A binder at this site has to settle on a helical surface where charged arginine and glutamate side chains lie among leucine and methionine. Covering the nonpolar groups releases water, but any charge covered along with them needs a polar partner. The target is a radical SAM core domain-containing protein from Euryarchaeota, possibly just one domain of it, and the binder is a 125-residue nanobody. All structures and binding effects described here are computed, not measured.

Target sequence: MLRSRGNLDALAALLDDLPLRVFAHNVECVPRLDSVVRDPRASFEQSLTVLREARRLRPDIRIKSSIMVGLGETDEEVTQAMRMLREAGVSMITLGQYLQPGDRHLPVDRFPEPAQFQRWDRDAREMGFDAVASGPLVRSSYRAGLLWEESHGGQPVLLGGQA

Starting nanobody: DVQLVESGGGSVQAGGSLRLSCAASGKTLSILAMGWFRQAPGKEREGVAAGSTYLGTTYYADSVKGRFTVSLDNAENTVYLQMNSLKPEDTALYYCAADTRAGDGGIRVERYNYWGQGTQVTVSS

Folding the sequences together gives this model.
Amino acid sequence: MLRSRGNLDALAALLDDLPLRVFAHNVECVPRLDSVVRDPRASFEQSLTVLREARRLRPDIRIKSSIMVGLGETDEEVTQAMRMLREAGVSMITLGQYLQPGDRHLPVDRFPEPAQFQRWDRDAREMGFDAVASGPLVRSSYRAGLLWEESHGGQPVLLGGQA
Amino acid sequence: DVQLVESGGGSVQAGGSLRLSCAASGKTLSILAMGWFRQAPGKEREGVAAGSTYLGTTYYADSVKGRFTVSLDNAENTVYLQMNSLKPEDTALYYCAADTRAGDGGIRVERYNYWGQGTQVTVSS
Repeated sequence: MLRSRGNLDALAALLDDLPLRVFAHNVECVPRLDSVVRDPRASFEQSLTVLREARRLRPDIRIKSSIMVGLGETDEEVTQAMRMLREAGVSMITLGQYLQPGDRHLPVDRFPEPAQFQRWDRDAREMGFDAVASGPLVRSSYRAGLLWEESHGGQPVLLGGQA
Repeated sequence: DVQLVESGGGSVQAGGSLRLSCAASGKTLSILAMGWFRQAPGKEREGVAAGSTYLGTTYYADSVKGRFTVSLDNAENTVYLQMNSLKPEDTALYYCAADTRAGDGGIRVERYNYWGQGTQVTVSS
């Protein structure tokens, strides 16, 4: 995962030097929750800038992002965030359940029903995402970080087996 | 798929204003950009104004900058074109279009894959 989200020079250097097939940069939450969920130096808009620039620099590779749910967002805000990601050039997306890592982290706001995750899956595919994983057991641990799974066989995103 | 229906065309005197609307239906989640295009008699279809649906980027032909404004209402899946200070040379059949593939084509005609039937705008001197 790139830590230099606002540094487009570092992004360009990374993309020039690596035989990447997938670039991943997670937005983590819907835009409204940036100040509550994310590091103060990060934002949804900054992440969109990184994703757009990666698409521009390497139109030959796939772009992936991820959203955690259960942090206080509405169902419609998730749909809107997915559309924003798609417009930025993201073609691979995961949606998973936020689980509180420890006492000092945000409490879980809700546990969306499996049917809602299925609805988000359908919506994402309608928007034109071509690799989608949406479910309560979907883990951010196979986002990113320059992973190869989508480029090695056209496999669907394989998220249910990580628990 | 996507269906687009324009409205708001008509006849006005030079210097007047019109507001066009275009409502999208069907697989509207697939729409990444919407825009307005026009075709005058004997001319090729040309881009007028367009916008990305959620990111808010807008594009304008040089001939309409400062006079026309494109806006999108994502809740209603509707794009508008506010046309002010109309000139006789703005007379054309105006089409609404949508891009469901990449959404980054600005006002380039070839980037749009769904089209409305058009609404006539006539500006008399």

Numbering is sequential along each chain, with no antibody scheme applied. At the start, the binder's CDR1 lies against target R83, R86, E87, D123, E126 and M127. CDR2 gathers around target E87, and CDR3 reaches target R86. Each candidate is built on and compared with the baseline, the best design so far.

## Candidate 1

Binding under T28N/Y54L/R101Y is predicted to be impaired. In the baseline, binder T28 and R101 make backbone hydrogen bonds to target R83 and R86, respectively. Binder Y54 in CDR2 lies against target Q80, R83 and E87 and hydrogen-bonds to the last two. Leucine lacks its ring and hydroxyl, which may matter, but the variant has no reliable pose to show which substitution is responsible. The starting design remains the baseline.

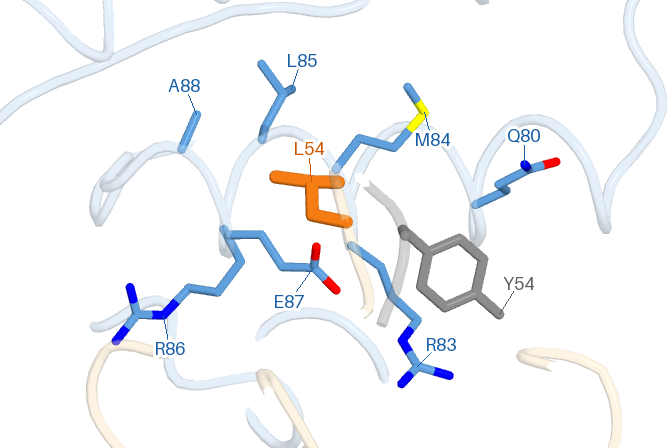
Y54L laid onto the baseline pose near target Q80, R83, M84 and E87, with the old side chain gray, the new one orange and target residues blue. These views use one predicted model apiece and draw its polar contacts as dashes; a bond that most other predictions lack is treated as absent in the text.

## Candidate 2

Variant T28K/L32F/L55I behaves as an improved binder in the predictions, and its pose shifts. In CDR2, L55 touches target M84 and E87, whereas I55 also reaches L48, R52 and A88, keeping the backbone hydrogen bond to E87. Isoleucine's branched shape may fit this largely nonpolar patch better. In CDR1, F32 covers target R86 and E87 as leucine did, while position 28 gives up its bond to R83 and has no stable contact.

Elsewhere, binder S52 gains packing and a hydrogen bond with target E87, and binder T57 bonds to target R52. Binder K27 and L29 lose their packing against target E126, and L29 also leaves D123. The net gain may reflect this move toward CDR2 contacts. All three substitutions enter the baseline.

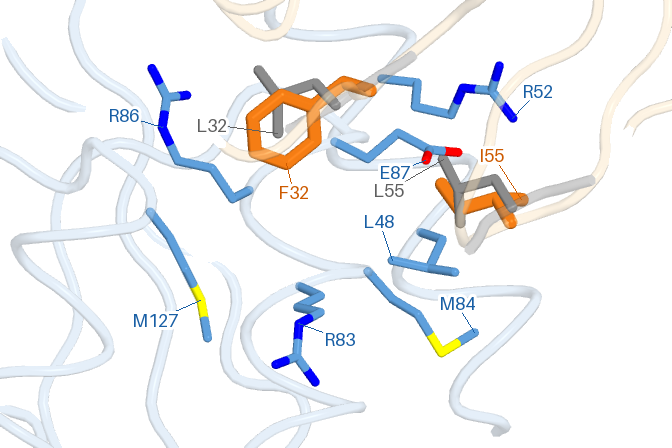
L55I and L32F with target L48, R52, M84, R86 and E87.

## Candidate 3

For S30T/G103E, the predicted consequence for complex formation is a gain. Both positions are peripheral. In CDR1, S30 grazes target M127, and T30 grazes E126 as well. In CDR3, G103 brushes target R55 and E87, and E103 brushes only R55. A glutamate near that arginine could be electrostatically favorable, but no salt bridge appears, and such faint contacts do not explain the result. Both substitutions are carried forward.

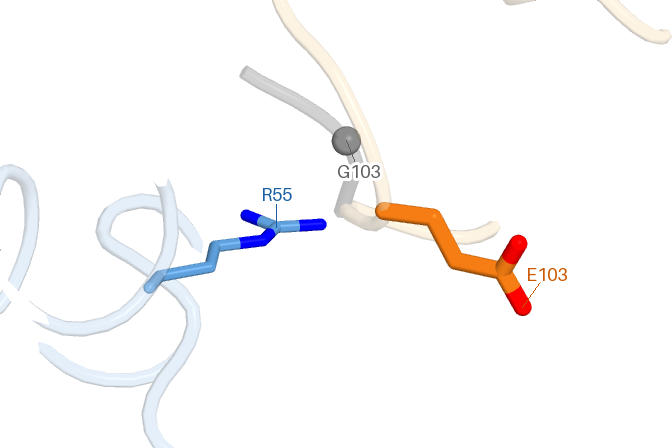
G103E beside target R55.

## Candidate 4

The S52T/Y54F variant looks like a better binder than the baseline in the models. Binder T52 retains serine's hydrogen bond and packing with target E87 while adding a methyl group. Binder Y54 by now rests on target R83 and M84 without its original hydrogen bond to R83. F54 keeps that packing and the backbone bond to E87, and also packs against E87. Shedding an unpaired hydroxyl may make the ring easier to bury, though either substitution could supply the gain. This becomes the baseline.

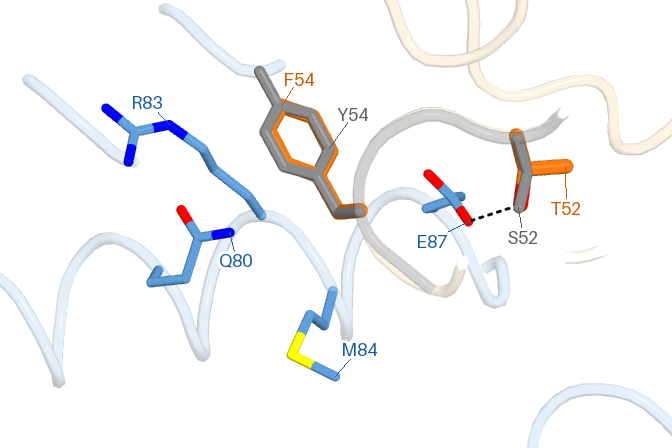
Y54F and S52T with target Q80, R83, M84 and E87.

## Candidate 5

F32S/D104S is predicted to be a much worse binder. In the baseline, binder F32 spreads over target R86, E87 and M127, and binder D104 in CDR3 forms a salt bridge with target R52. The two serines supply neither a broad nonpolar face nor a negative charge. No dependable pose emerges, and either loss could account for that. Neither substitution is kept.

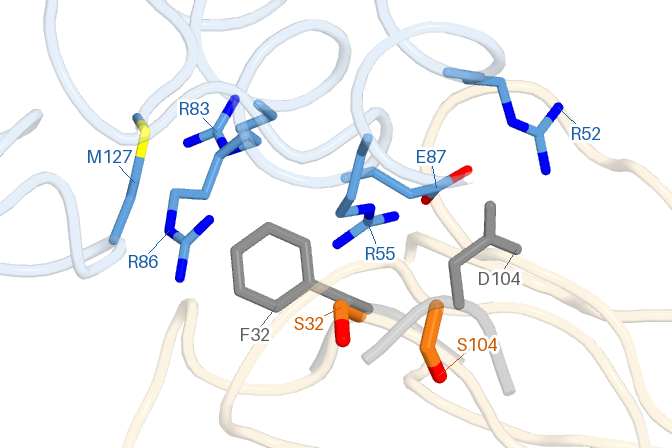
D104S and F32S laid onto the baseline pose near target R52, R86, E87 and M127.

## Candidate 6

In the F54L/R101T/A102H variant, predicted recognition of the target is far poorer than in the baseline. Leucine removes the ring lying on target R83, M84 and E87. In CDR3, R101 bonds through its backbone to target R86, while A102 bonds through its backbone to target R55 and sits against R86. Histidine might crowd that spot, but the variant cannot be placed with confidence, so this is conjecture. The baseline stands.

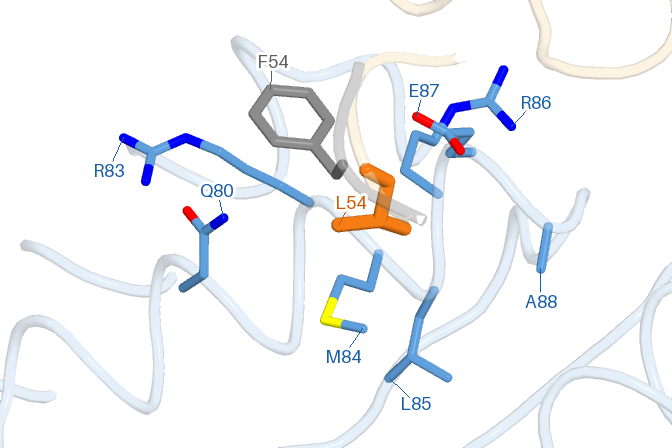
F54L laid onto the baseline pose among target R83, M84 and E87.

## Candidate 7

Modelled binding under F32V/F54I/R101Y is severely impaired, with no reliable pose. Both binder rings flanking target E87 become smaller, branched side chains, and tyrosine replaces the arginine whose backbone bonds to target R86. Hydrophobic character alone may be insufficient at 32 and 54, although R101Y confounds that reading. The baseline is unchanged.

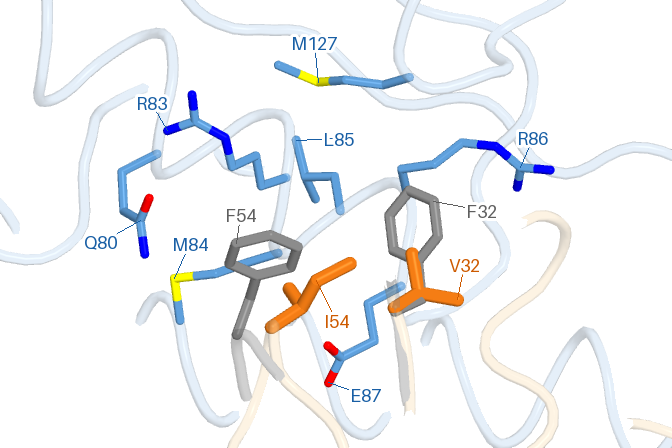
F54I and F32V laid onto the baseline pose near target R83, M84, R86, E87 and M127.

## Candidate 8

Variant R101F/A102Y/D104G behaves as a heavily compromised binder in the predictions. All three substitutions fall in CDR3. Two bulky rings replace residues whose backbones bond to target R86 and R55, and glycine removes the carboxylate paired with target R52. Crowding, altered loop shape and lost charge are all plausible causes, with no trustworthy pose to separate them. None is retained.

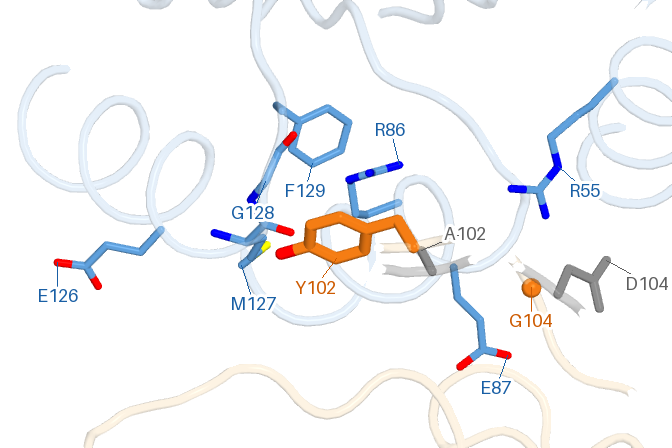
A102Y and D104G laid onto the baseline pose near target R55, R86 and E87.

## Candidate 9

For F32H/F54D, the expected effect on complex formation is a large loss. Histidine keeps a ring where F32 covers target R86, E87 and M127, but a smaller, more polar one. Aspartate puts a negative charge where F54 lies on target M84 and E87, which could cost both packing and repulsion from the glutamate. The variant finds no convincing pose and is set aside.

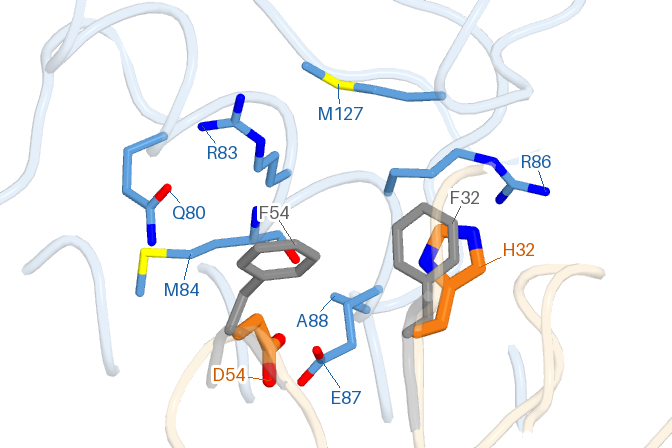
F54D and F32H laid onto the baseline pose near target R83, M84, R86, E87 and M127.

## Candidate 10

The F54S/I55L variant looks like a far worse binder than the baseline in the models. Both CDR2 residues keep their backbone bonds to target E87, but S54 no longer reaches target R83, and L55 loses target L48 and R52. Binder T57 and Y59 also lose their hydrogen bonds to target R52. The backbone bonds thus seem insufficient on their own, and the side chains at 54 and 55 may help seat the rest of the loop. The baseline stays.

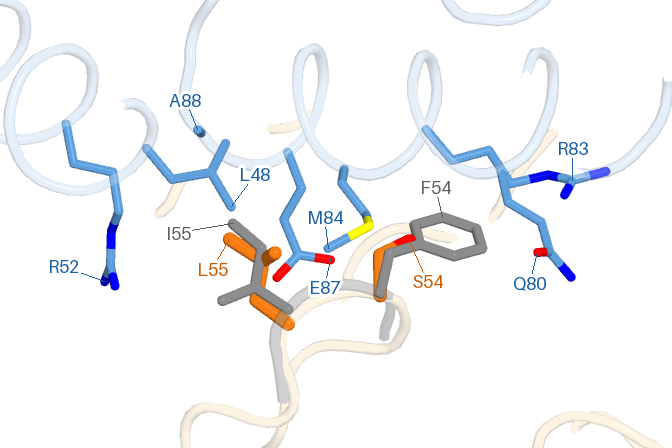
I55L and F54S with target L48, R52, R83, M84 and E87.

## Candidate 11

F32L/F54L is predicted to bind much more weakly, and it yields no dependable pose. Leucine preserves nonpolar character but lacks the flat faces that the binder's phenylalanines lay over target R83, M84, R86, E87 and M127. The starting design has a defined pose with L32, so suspicion falls more on F54L, though it is not tested alone. Both phenylalanines stay.

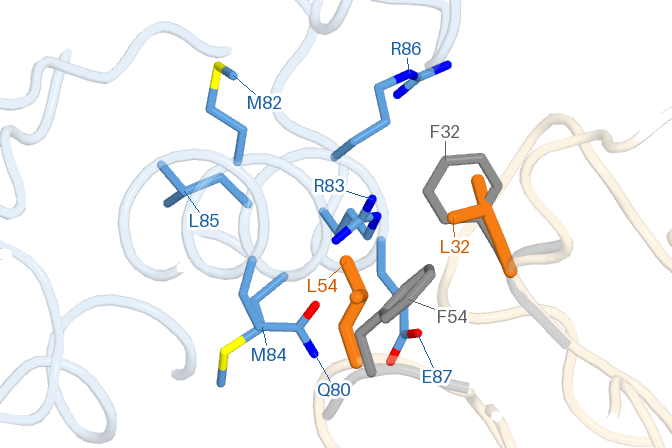
F54L and F32L laid onto the baseline pose near target R83, M84, R86 and E87.

## Candidate 12

In the T53E/E103P/D104N variant, computed recognition of the target falls far below the baseline. Binder E53 keeps threonine's backbone bond to target E87, though it brings a like charge nearby. Binder P103 packs against E87, whereas glutamate only brushed target R55. Neutral N104 loses the salt bridge to target R52 and finds no lasting contact. Binder I55, T57 and Y59 lose R52 too, suggesting that D104 may help hold this arginine in place for CDR2. The substitutions are dropped.

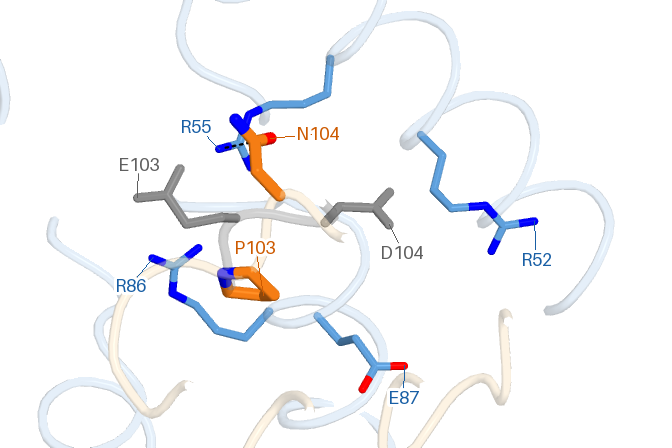
E103P and D104N with target R52, R55, R86 and E87.

## Candidate 13

Binding under F32T/I55P/R101Y is predicted to be greatly impaired. Binder I55 fills the patch around target L48, M84 and A88 and makes a backbone bond to E87. Proline has less reach and no backbone NH to donate. Threonine also removes the ring over target R86, E87 and M127, and R101Y changes a residue bonded to R86. Without a credible pose, the causes remain entangled. The baseline holds.

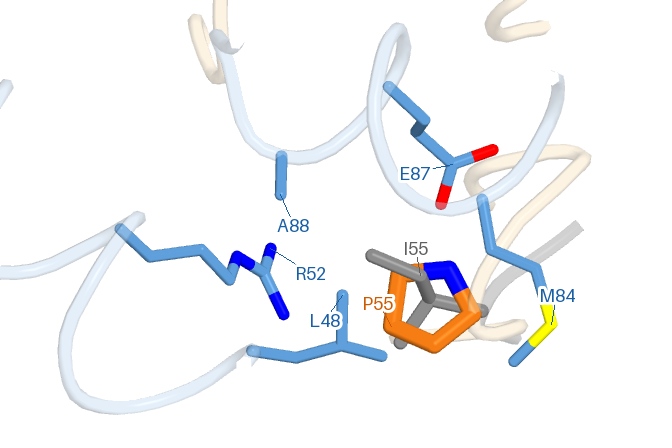
I55P laid onto the baseline pose among target L48, R52, M84, E87 and A88.

## Candidate 14

Variant T52D/I55Y behaves as a far weaker binder in the models, with no reliable pose. Binder T52 hydrogen-bonds to target E87, and aspartate would put a second carboxylate in place of that hydroxyl. Tyrosine may be too large for the space I55 occupies among target L48, M84 and A88. Neither is adopted.

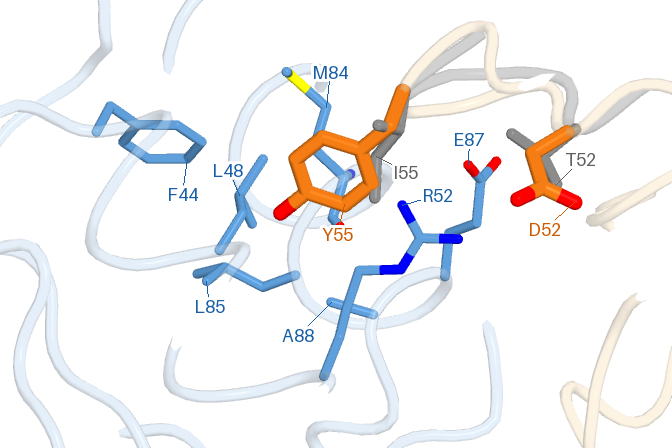
I55Y and T52D laid onto the baseline pose near target L48, R52, M84, E87 and A88.

## Candidate 15

For F32P/T57N, the predicted effect on complex formation is a large loss. Proline removes the ring covering target R86, E87 and M127 and could distort CDR1. Asparagine can still hydrogen-bond, but perhaps not with the geometry that binder T57 offers target R52. No convincing pose is found, and the baseline is retained.

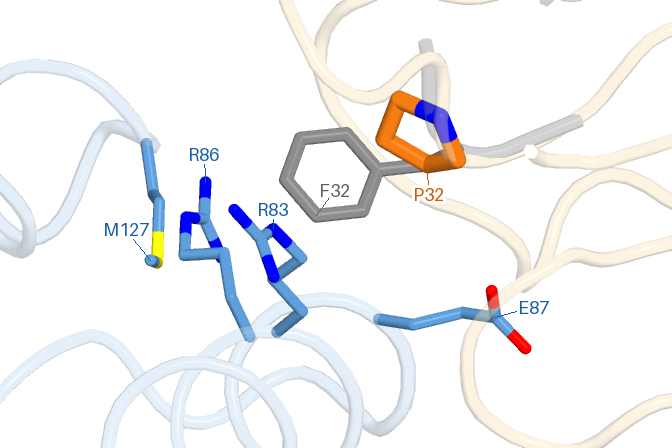
F32P laid onto the baseline pose near target R83, R86, E87 and M127.

## What the predictions favor

The best design is candidate 4, which carries T28K/S30T/L32F/S52T/Y54F/L55I/G103E. It is predicted to bind far better than the start, with a confidently modelled interface.

Final nanobody: DVQLVESGGGSVQAGGSLRLSCAASGKKLTIFAMGWFRQAPGKEREGVAAGTTFIGTTYYADSVKGRFTVSLDNAENTVYLQMNSLKPEDTALYYCAADTRAEDGGIRVERYNYWGQGTQVTVSS

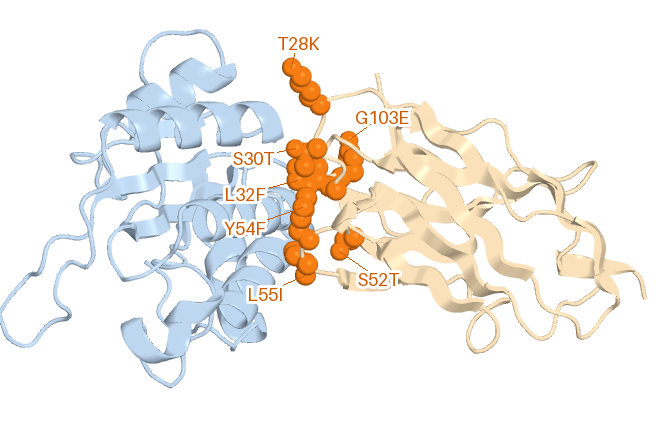
The final complex, with the target pale blue, the binder pale orange and side chains that differ from the start as orange spheres.

Every candidate combines substitutions, so preferences at single positions are inferences. The predictions favor surrounding target E87 with a hydroxyl at binder 52 and backbone hydrogen bonds from 53 to 55. Around that polar center they favor phenylalanine at 54 over target R83 and M84, phenylalanine at 32 over R86 and M127, and isoleucine at 55 against L48, M84 and A88.

Target R52 is a second anchor, best served by a carboxylate at binder 104 and the hydroxyls of T57 and Y59. Binder R101 and a small A102 supply backbone bonds to target R86 and R55. The starting CDR1 packing against target D123 and E126 appears expendable.

The changes to avoid, all seen in candidates predicted to bind worse, are losing the ring at 32 or 54, placing acids at 52 to 54 beside target E87, neutralizing 104, putting proline or tyrosine at 55, and adding rings at 101 or 102.